Antibody Fv edits against a Streptomyces transglycosylase SLT domain-containing protein

An arginine stood out among the prolines and hydrophobic side chains at the modelled binding site on the target, a transglycosylase SLT domain-containing protein from Streptomyces. The binder was an antibody Fv. All structures and effects on binding described here came from computational prediction, and none was measured.

Target sequence: MRRRIRAVFIEAPDRAVAIADCQSFLDPPHILPNINGTRNWGLFQISDARLKELGGTPGKALDPEWNIHAAKRLWSRDRDFGDWPHCDRAFRGSPSPSPSP

Starting design: VH: DVQLQESGPSLVKPSQTLSLTCSVTGDSDEDFLWSWIRKFPGNRLEYMGYVLGDGYTYYNPSLKSRISITRDTSKNQYYLDLNSVTTEDTATYYCANDFFDYWGQGTLVTVSA VL: DIVLTQSPATLSVTPGNSVSLSCRASQSVDIYLHWYQQKSHESPRLLIKFASILESGIPSRFSGSGSGTDFTLSINSVETEDFGMYFCQQVYRSPTTFGGGTKLEIK

Numbering is sequential along each chain. Binder residues are marked heavy-chain or light-chain, and unmarked residues belong to the target.

The first candidate carried heavy-chain Asp54Asn in CDR-H2, where the aspartate had hydrogen-bonded to Thr57 and the Gly59 backbone. Predicted affinity worsened. The asparagine only grazed Gly59, while heavy-chain Phe32 lost contact with Pro58 and heavy-chain Tyr56 with Gly59. The amide apparently occupied the same space without supplying the same bonds.

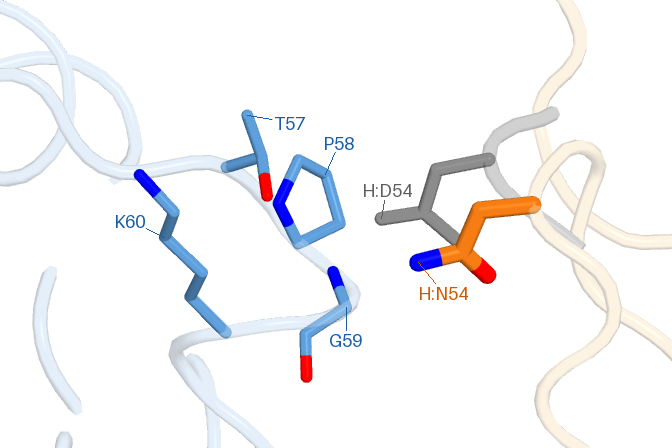
Heavy-chain Asp54Asn near Thr57 and Gly59, with the old side chain gray, the new one orange and target residues blue. Throughout, dashed lines are the polar contacts of just the one model drawn; the text counts only contacts that most of the models share.

Heavy-chain Tyr56Trp enlarged a CDR-H2 ring that lay against Gly59 and Leu62, in a helical part of the target. In silico, the edit lowered affinity. Tryptophan kept both contacts and also reached Asp63, so extra contact did not help, perhaps because the larger ring fitted less comfortably.

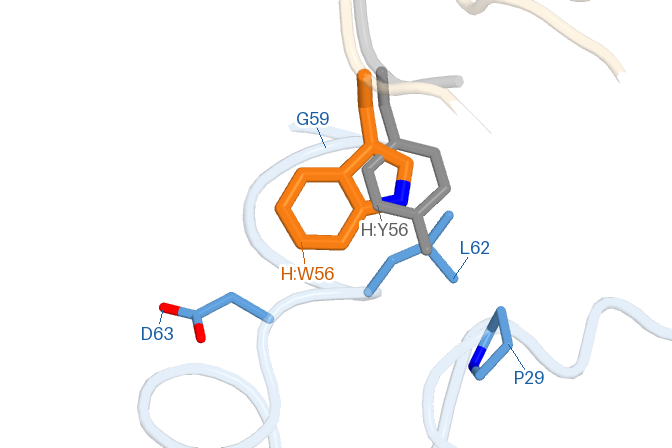
Heavy-chain Tyr56Trp beside Gly59, Leu62 and Asp63.

In the same loop, heavy-chain Leu52Trp replaced a leucine resting on Trp41 and Pro58. This candidate was predicted to stick far worse than the starting design. It could not be placed reliably on the target, possibly because the space that held leucine was too tight for an indole.

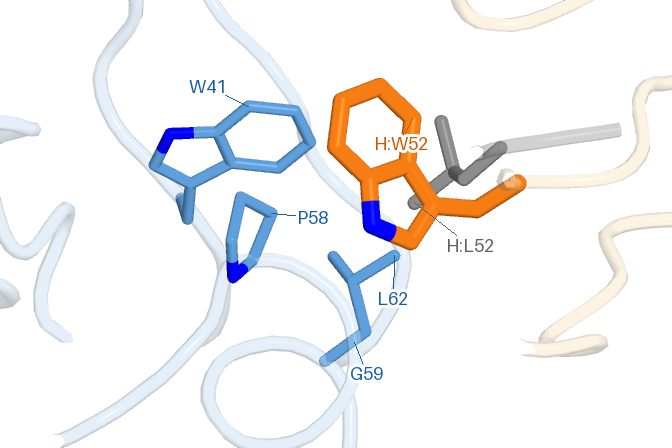
Heavy-chain Leu52Trp with Trp41 and Pro58.

Light-chain Tyr32Gly removed a CDR-L1 side chain that covered Leu32 and Pro33 on a target strand. According to the prediction, this candidate bound far worse than the starting design. Again no dependable arrangement emerged. Glycine probably left the nonpolar patch uncovered and may also have loosened the loop.

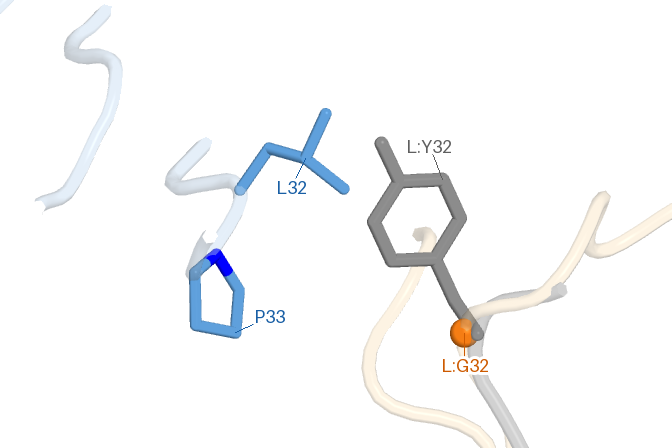
Light-chain Tyr32Gly with the target's Leu32 and Pro33.

The next candidate combined heavy-chain Asp54Gly, heavy-chain Asp98Pro and light-chain Phe50Gly. The original residues had, respectively, hydrogen-bonded to Thr57 and Gly59, formed a salt bridge with Arg39, and lain across Pro33, Asn34 and Ile35. The edits left a far weaker predicted binder, which sat differently on the target. Heavy-chain Gly54 had no stable contact, heavy-chain Pro98 brushed Ile31 and Leu62, and light-chain Gly50 scarcely reached Pro33. The loss could not be assigned to any one edit.

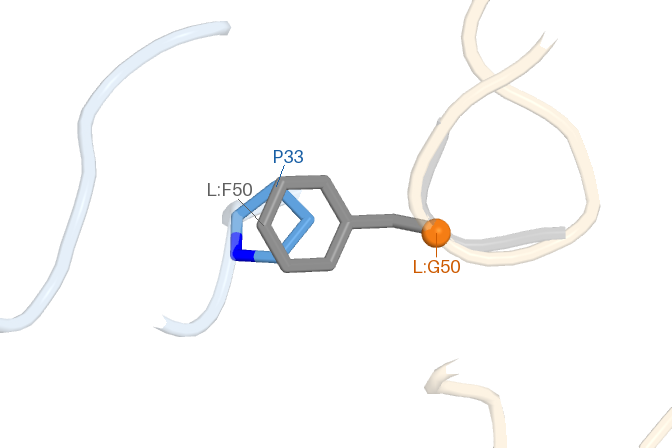
Light-chain Phe50Gly near Pro33, with the old binder superimposed on the new pose.

Heavy-chain Asp98Asn neutralized the CDR-H3 partner of Arg39. The candidate seemed, in the model, to bind less strongly than the starting design. Asparagine stayed against Arg39 and made a backbone hydrogen bond to it, but the salt bridge was gone, suggesting that the negative charge mattered.

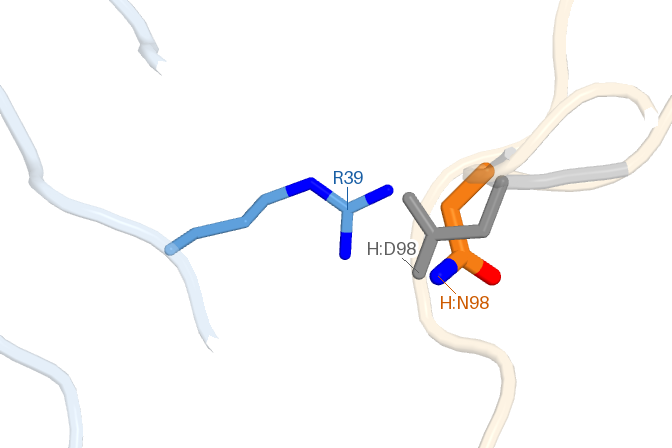
Heavy-chain Asp98Asn beside Arg39.

Light-chain Phe50Tyr added a hydroxyl to the CDR-L2 ring lying on Pro33, Asn34 and Ile35. Computed affinity fell. Tyrosine retained that packing and added hydrogen bonds to the backbones of Pro33 and Asn34, so the contacts did not explain the decline.

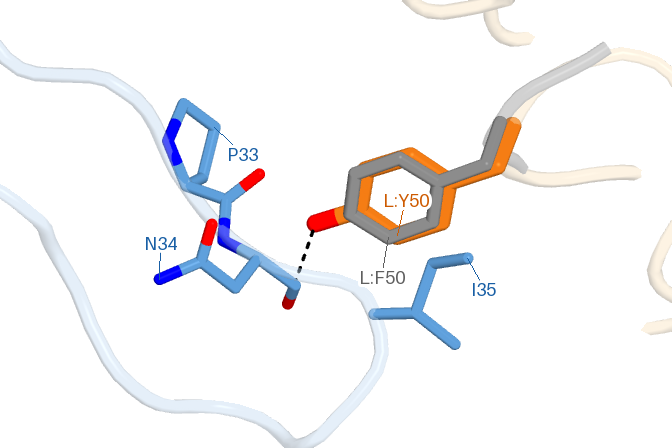
Light-chain Phe50Tyr with Pro33, Asn34 and Ile35.

Heavy-chain Phe99Ser removed a CDR-H3 ring that touched Pro33, Gly37 and Arg39. In silico, affinity was about unchanged, and the edit was not kept. Serine made no lasting contact, which implied that the ring had contributed less than its position suggested.

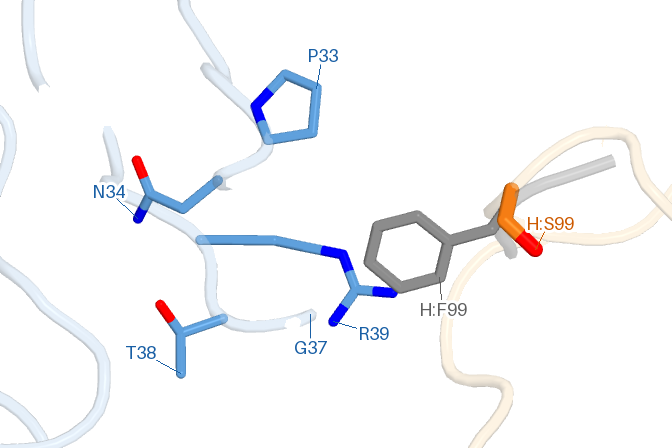
Heavy-chain Phe99Ser near Pro33, Gly37 and Arg39.

Light-chain Ser94Asn lengthened a CDR-L3 residue that only skimmed Asp27 and Pro29. The Fv bearing it was predicted to stick better and became the best design so far. Asparagine hydrogen-bonded to Asp27 and the Pro29 backbone, and heavy-chain Tyr56 gained contact with Pro29. The amide probably reached polar groups on this target loop that were too distant for serine.

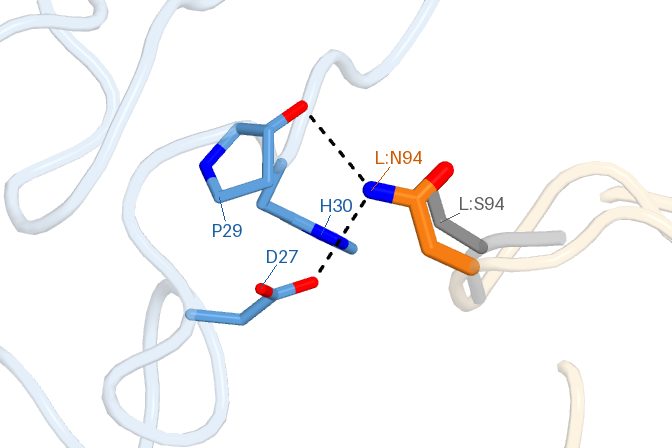
Light-chain Ser94Asn with Asp27, Pro29 and His30.

On that background, heavy-chain Asp54Ser replaced an aspartate bonded to the Gly59 backbone. According to the prediction, the candidate bound better than the best design so far, and the edit was carried forward. Serine hardly touched Gly59, but heavy-chain Phe32 gained contact with Arg39 and Trp41, and heavy-chain Tyr50 with Leu62. Since asparagine had fared worse, albeit on the earlier background, smaller size allowing a closer fit was a likelier explanation than loss of charge.

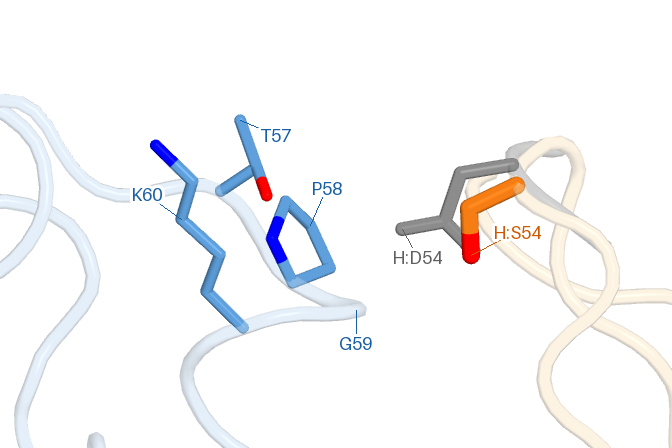
Heavy-chain Asp54Ser near Thr57, Pro58 and Gly59.

Heavy-chain Tyr56Val replaced a ring that now touched Pro29 and Leu62 and hydrogen-bonded to the Leu62 backbone. It left an about equally good predicted binder and was not adopted. Valine sat against Gly59 and Leu62, and heavy-chain Glu30 lost a backbone hydrogen bond to Arg39. A compact nonpolar group appeared sufficient beside the helix.

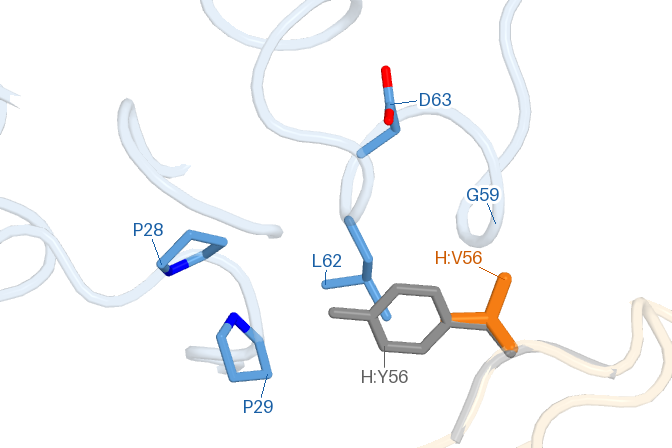
Heavy-chain Tyr56Val with Pro29, Gly59 and Leu62.

Heavy-chain Phe32Asp put an acid in place of the CDR-H1 ring touching Arg39, Trp41 and Pro58. The modelled candidate seemed to bind about as strongly as the best design so far, which was retained. Aspartate found no steady partner, and the heavy-chain Glu30 bond to Arg39 was again lost. Heavy-chain Asp31 came to rest on Pro58, perhaps compensating.

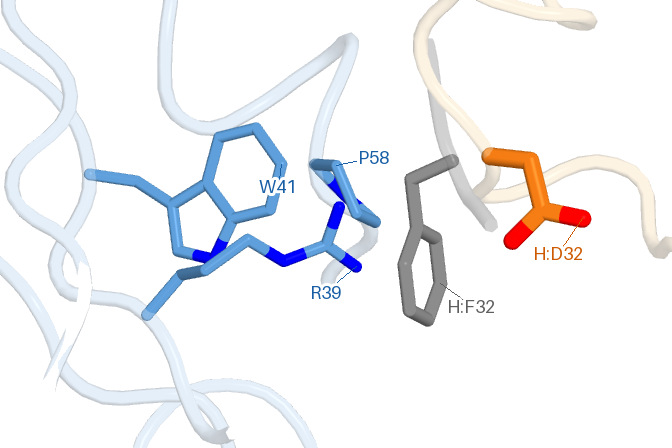
Heavy-chain Phe32Asp near Arg39, Trp41 and Pro58.

Heavy-chain Phe32Arg, Tyr50Phe and Tyr56Val were then made together. The phenylalanine had touched Arg39, Trp41 and Pro58; heavy-chain Tyr50 had met Ile31 and Leu62 and bonded to the Pro29 backbone; and heavy-chain Tyr56 had engaged Pro29 and Leu62. Predicted affinity improved, and all three edits were kept. The new arginine had no stable contact, the new phenylalanine kept Ile31 and Leu62 without the hydrogen bond, and the valine met Gly59 and Leu62. Heavy-chain Asp31 gained contact with Pro58 and light-chain Tyr32 with Pro33, while heavy-chain Glu30 lost its bond to Arg39. Valine alone had been neutral, so the gain presumably required at least one of the other edits.

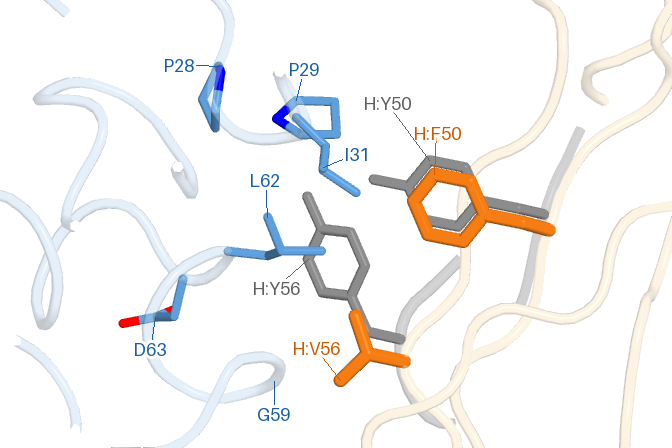
Heavy-chain Tyr56Val and Tyr50Phe with Pro29, Ile31, Gly59 and Leu62.

Light-chain Tyr32Val shrank the side chain covering Leu32 and Pro33. Computed affinity stayed about level, and tyrosine was retained. Valine touched Pro33 and Pro99, while light-chain Asp30, Ile31 and Tyr92 picked up the target's Ser98, Pro99 and Leu32, respectively. Unlike glycine, valine may have preserved enough nonpolar cover, helped by its neighbors.

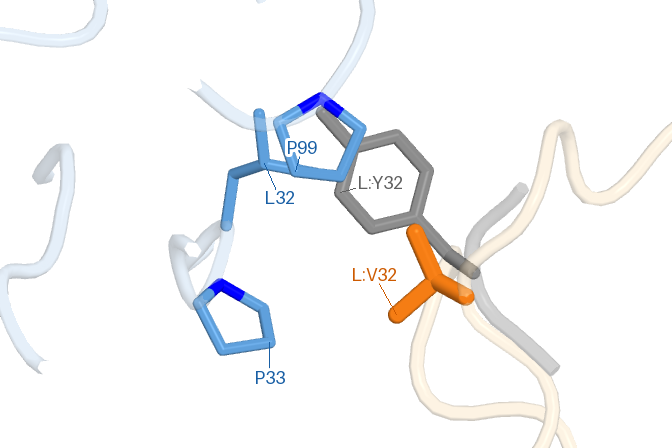
Light-chain Tyr32Val with the target's Leu32, Pro33 and Pro99.

Another candidate joined heavy-chain Leu52Ile with light-chain Tyr32Asn and Arg93Lys. The leucine had rested on Trp41 and Pro58, the tyrosine on Leu32 and Pro33, and the arginine on Phe25. This Fv was predicted to stick worse than the best design so far and was set aside. Isoleucine touched Leu62 instead, asparagine only grazed Leu32 and Pro33, lysine stayed on Phe25, and light-chain Ile31 gained contact with Ile35. Poorer packing at the first two positions was a plausible cause, though no edit was isolated.

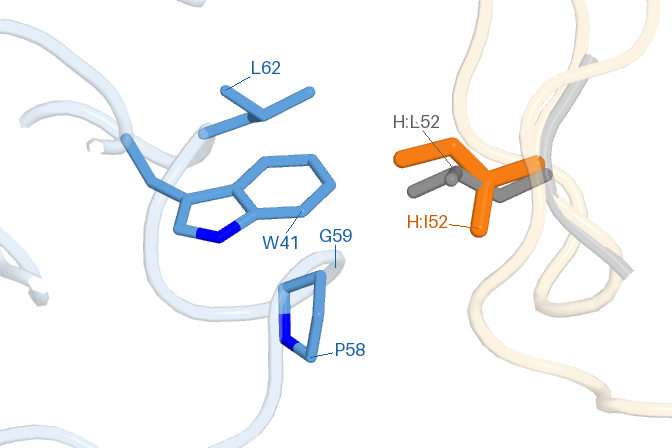
Heavy-chain Leu52Ile with Trp41, Pro58 and Leu62.

The best design overall carried heavy-chain Phe32Arg, Tyr50Phe, Asp54Ser and Tyr56Val, together with light-chain Ser94Asn. Its interface was modelled with confidence, and it was predicted to bind far better than the starting design.

Final design: VH: DVQLQESGPSLVKPSQTLSLTCSVTGDSDEDRLWSWIRKFPGNRLEYMGFVLGSGVTYYNPSLKSRISITRDTSKNQYYLDLNSVTTEDTATYYCANDFFDYWGQGTLVTVSA VL: DIVLTQSPATLSVTPGNSVSLSCRASQSVDIYLHWYQQKSHESPRLLIKFASILESGIPSRFSGSGSGTDFTLSINSVETEDFGMYFCQQVYRNPTTFGGGTKLEIK

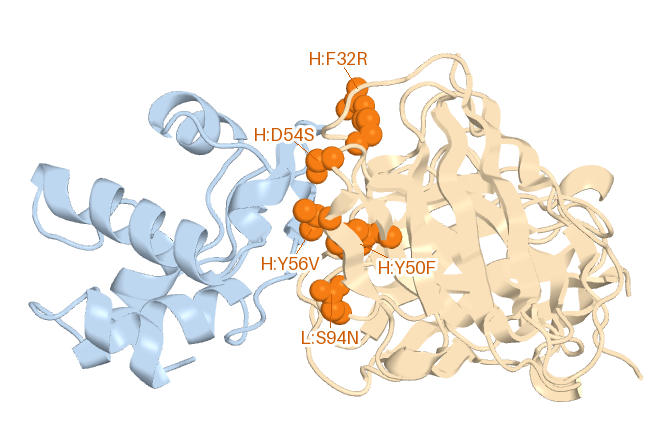
The final complex, with the target pale blue, the binder pale orange and side chains that differ from the start as orange spheres.

The predictions favored closely fitted nonpolar packing with a few polar partners. On the heavy chain, that meant leucine at 52 against Trp41 and Pro58, a small serine at 54 near Gly59, and aspartate at 98 beside Arg39, although the final model showed packing and a backbone hydrogen bond there rather than the salt bridge. Heavy-chain Phe50 and Val56 covered Ile31, Gly59 and Leu62 within a favored combination, whereas rings at heavy-chain 32 and 99 appeared dispensable. On the light chain, the predictions favored phenylalanine at 50 over Pro33 to Ile35, tyrosine or valine at 32 against Pro33, and asparagine at 94 bonding to Asp27 and Pro29. They disfavored tryptophan at heavy-chain 52 or 56, asparagine at heavy-chain 54 or 98, glycine at light-chain 32, tyrosine at light-chain 50, and stripping several contacting side chains down to glycine or proline at once.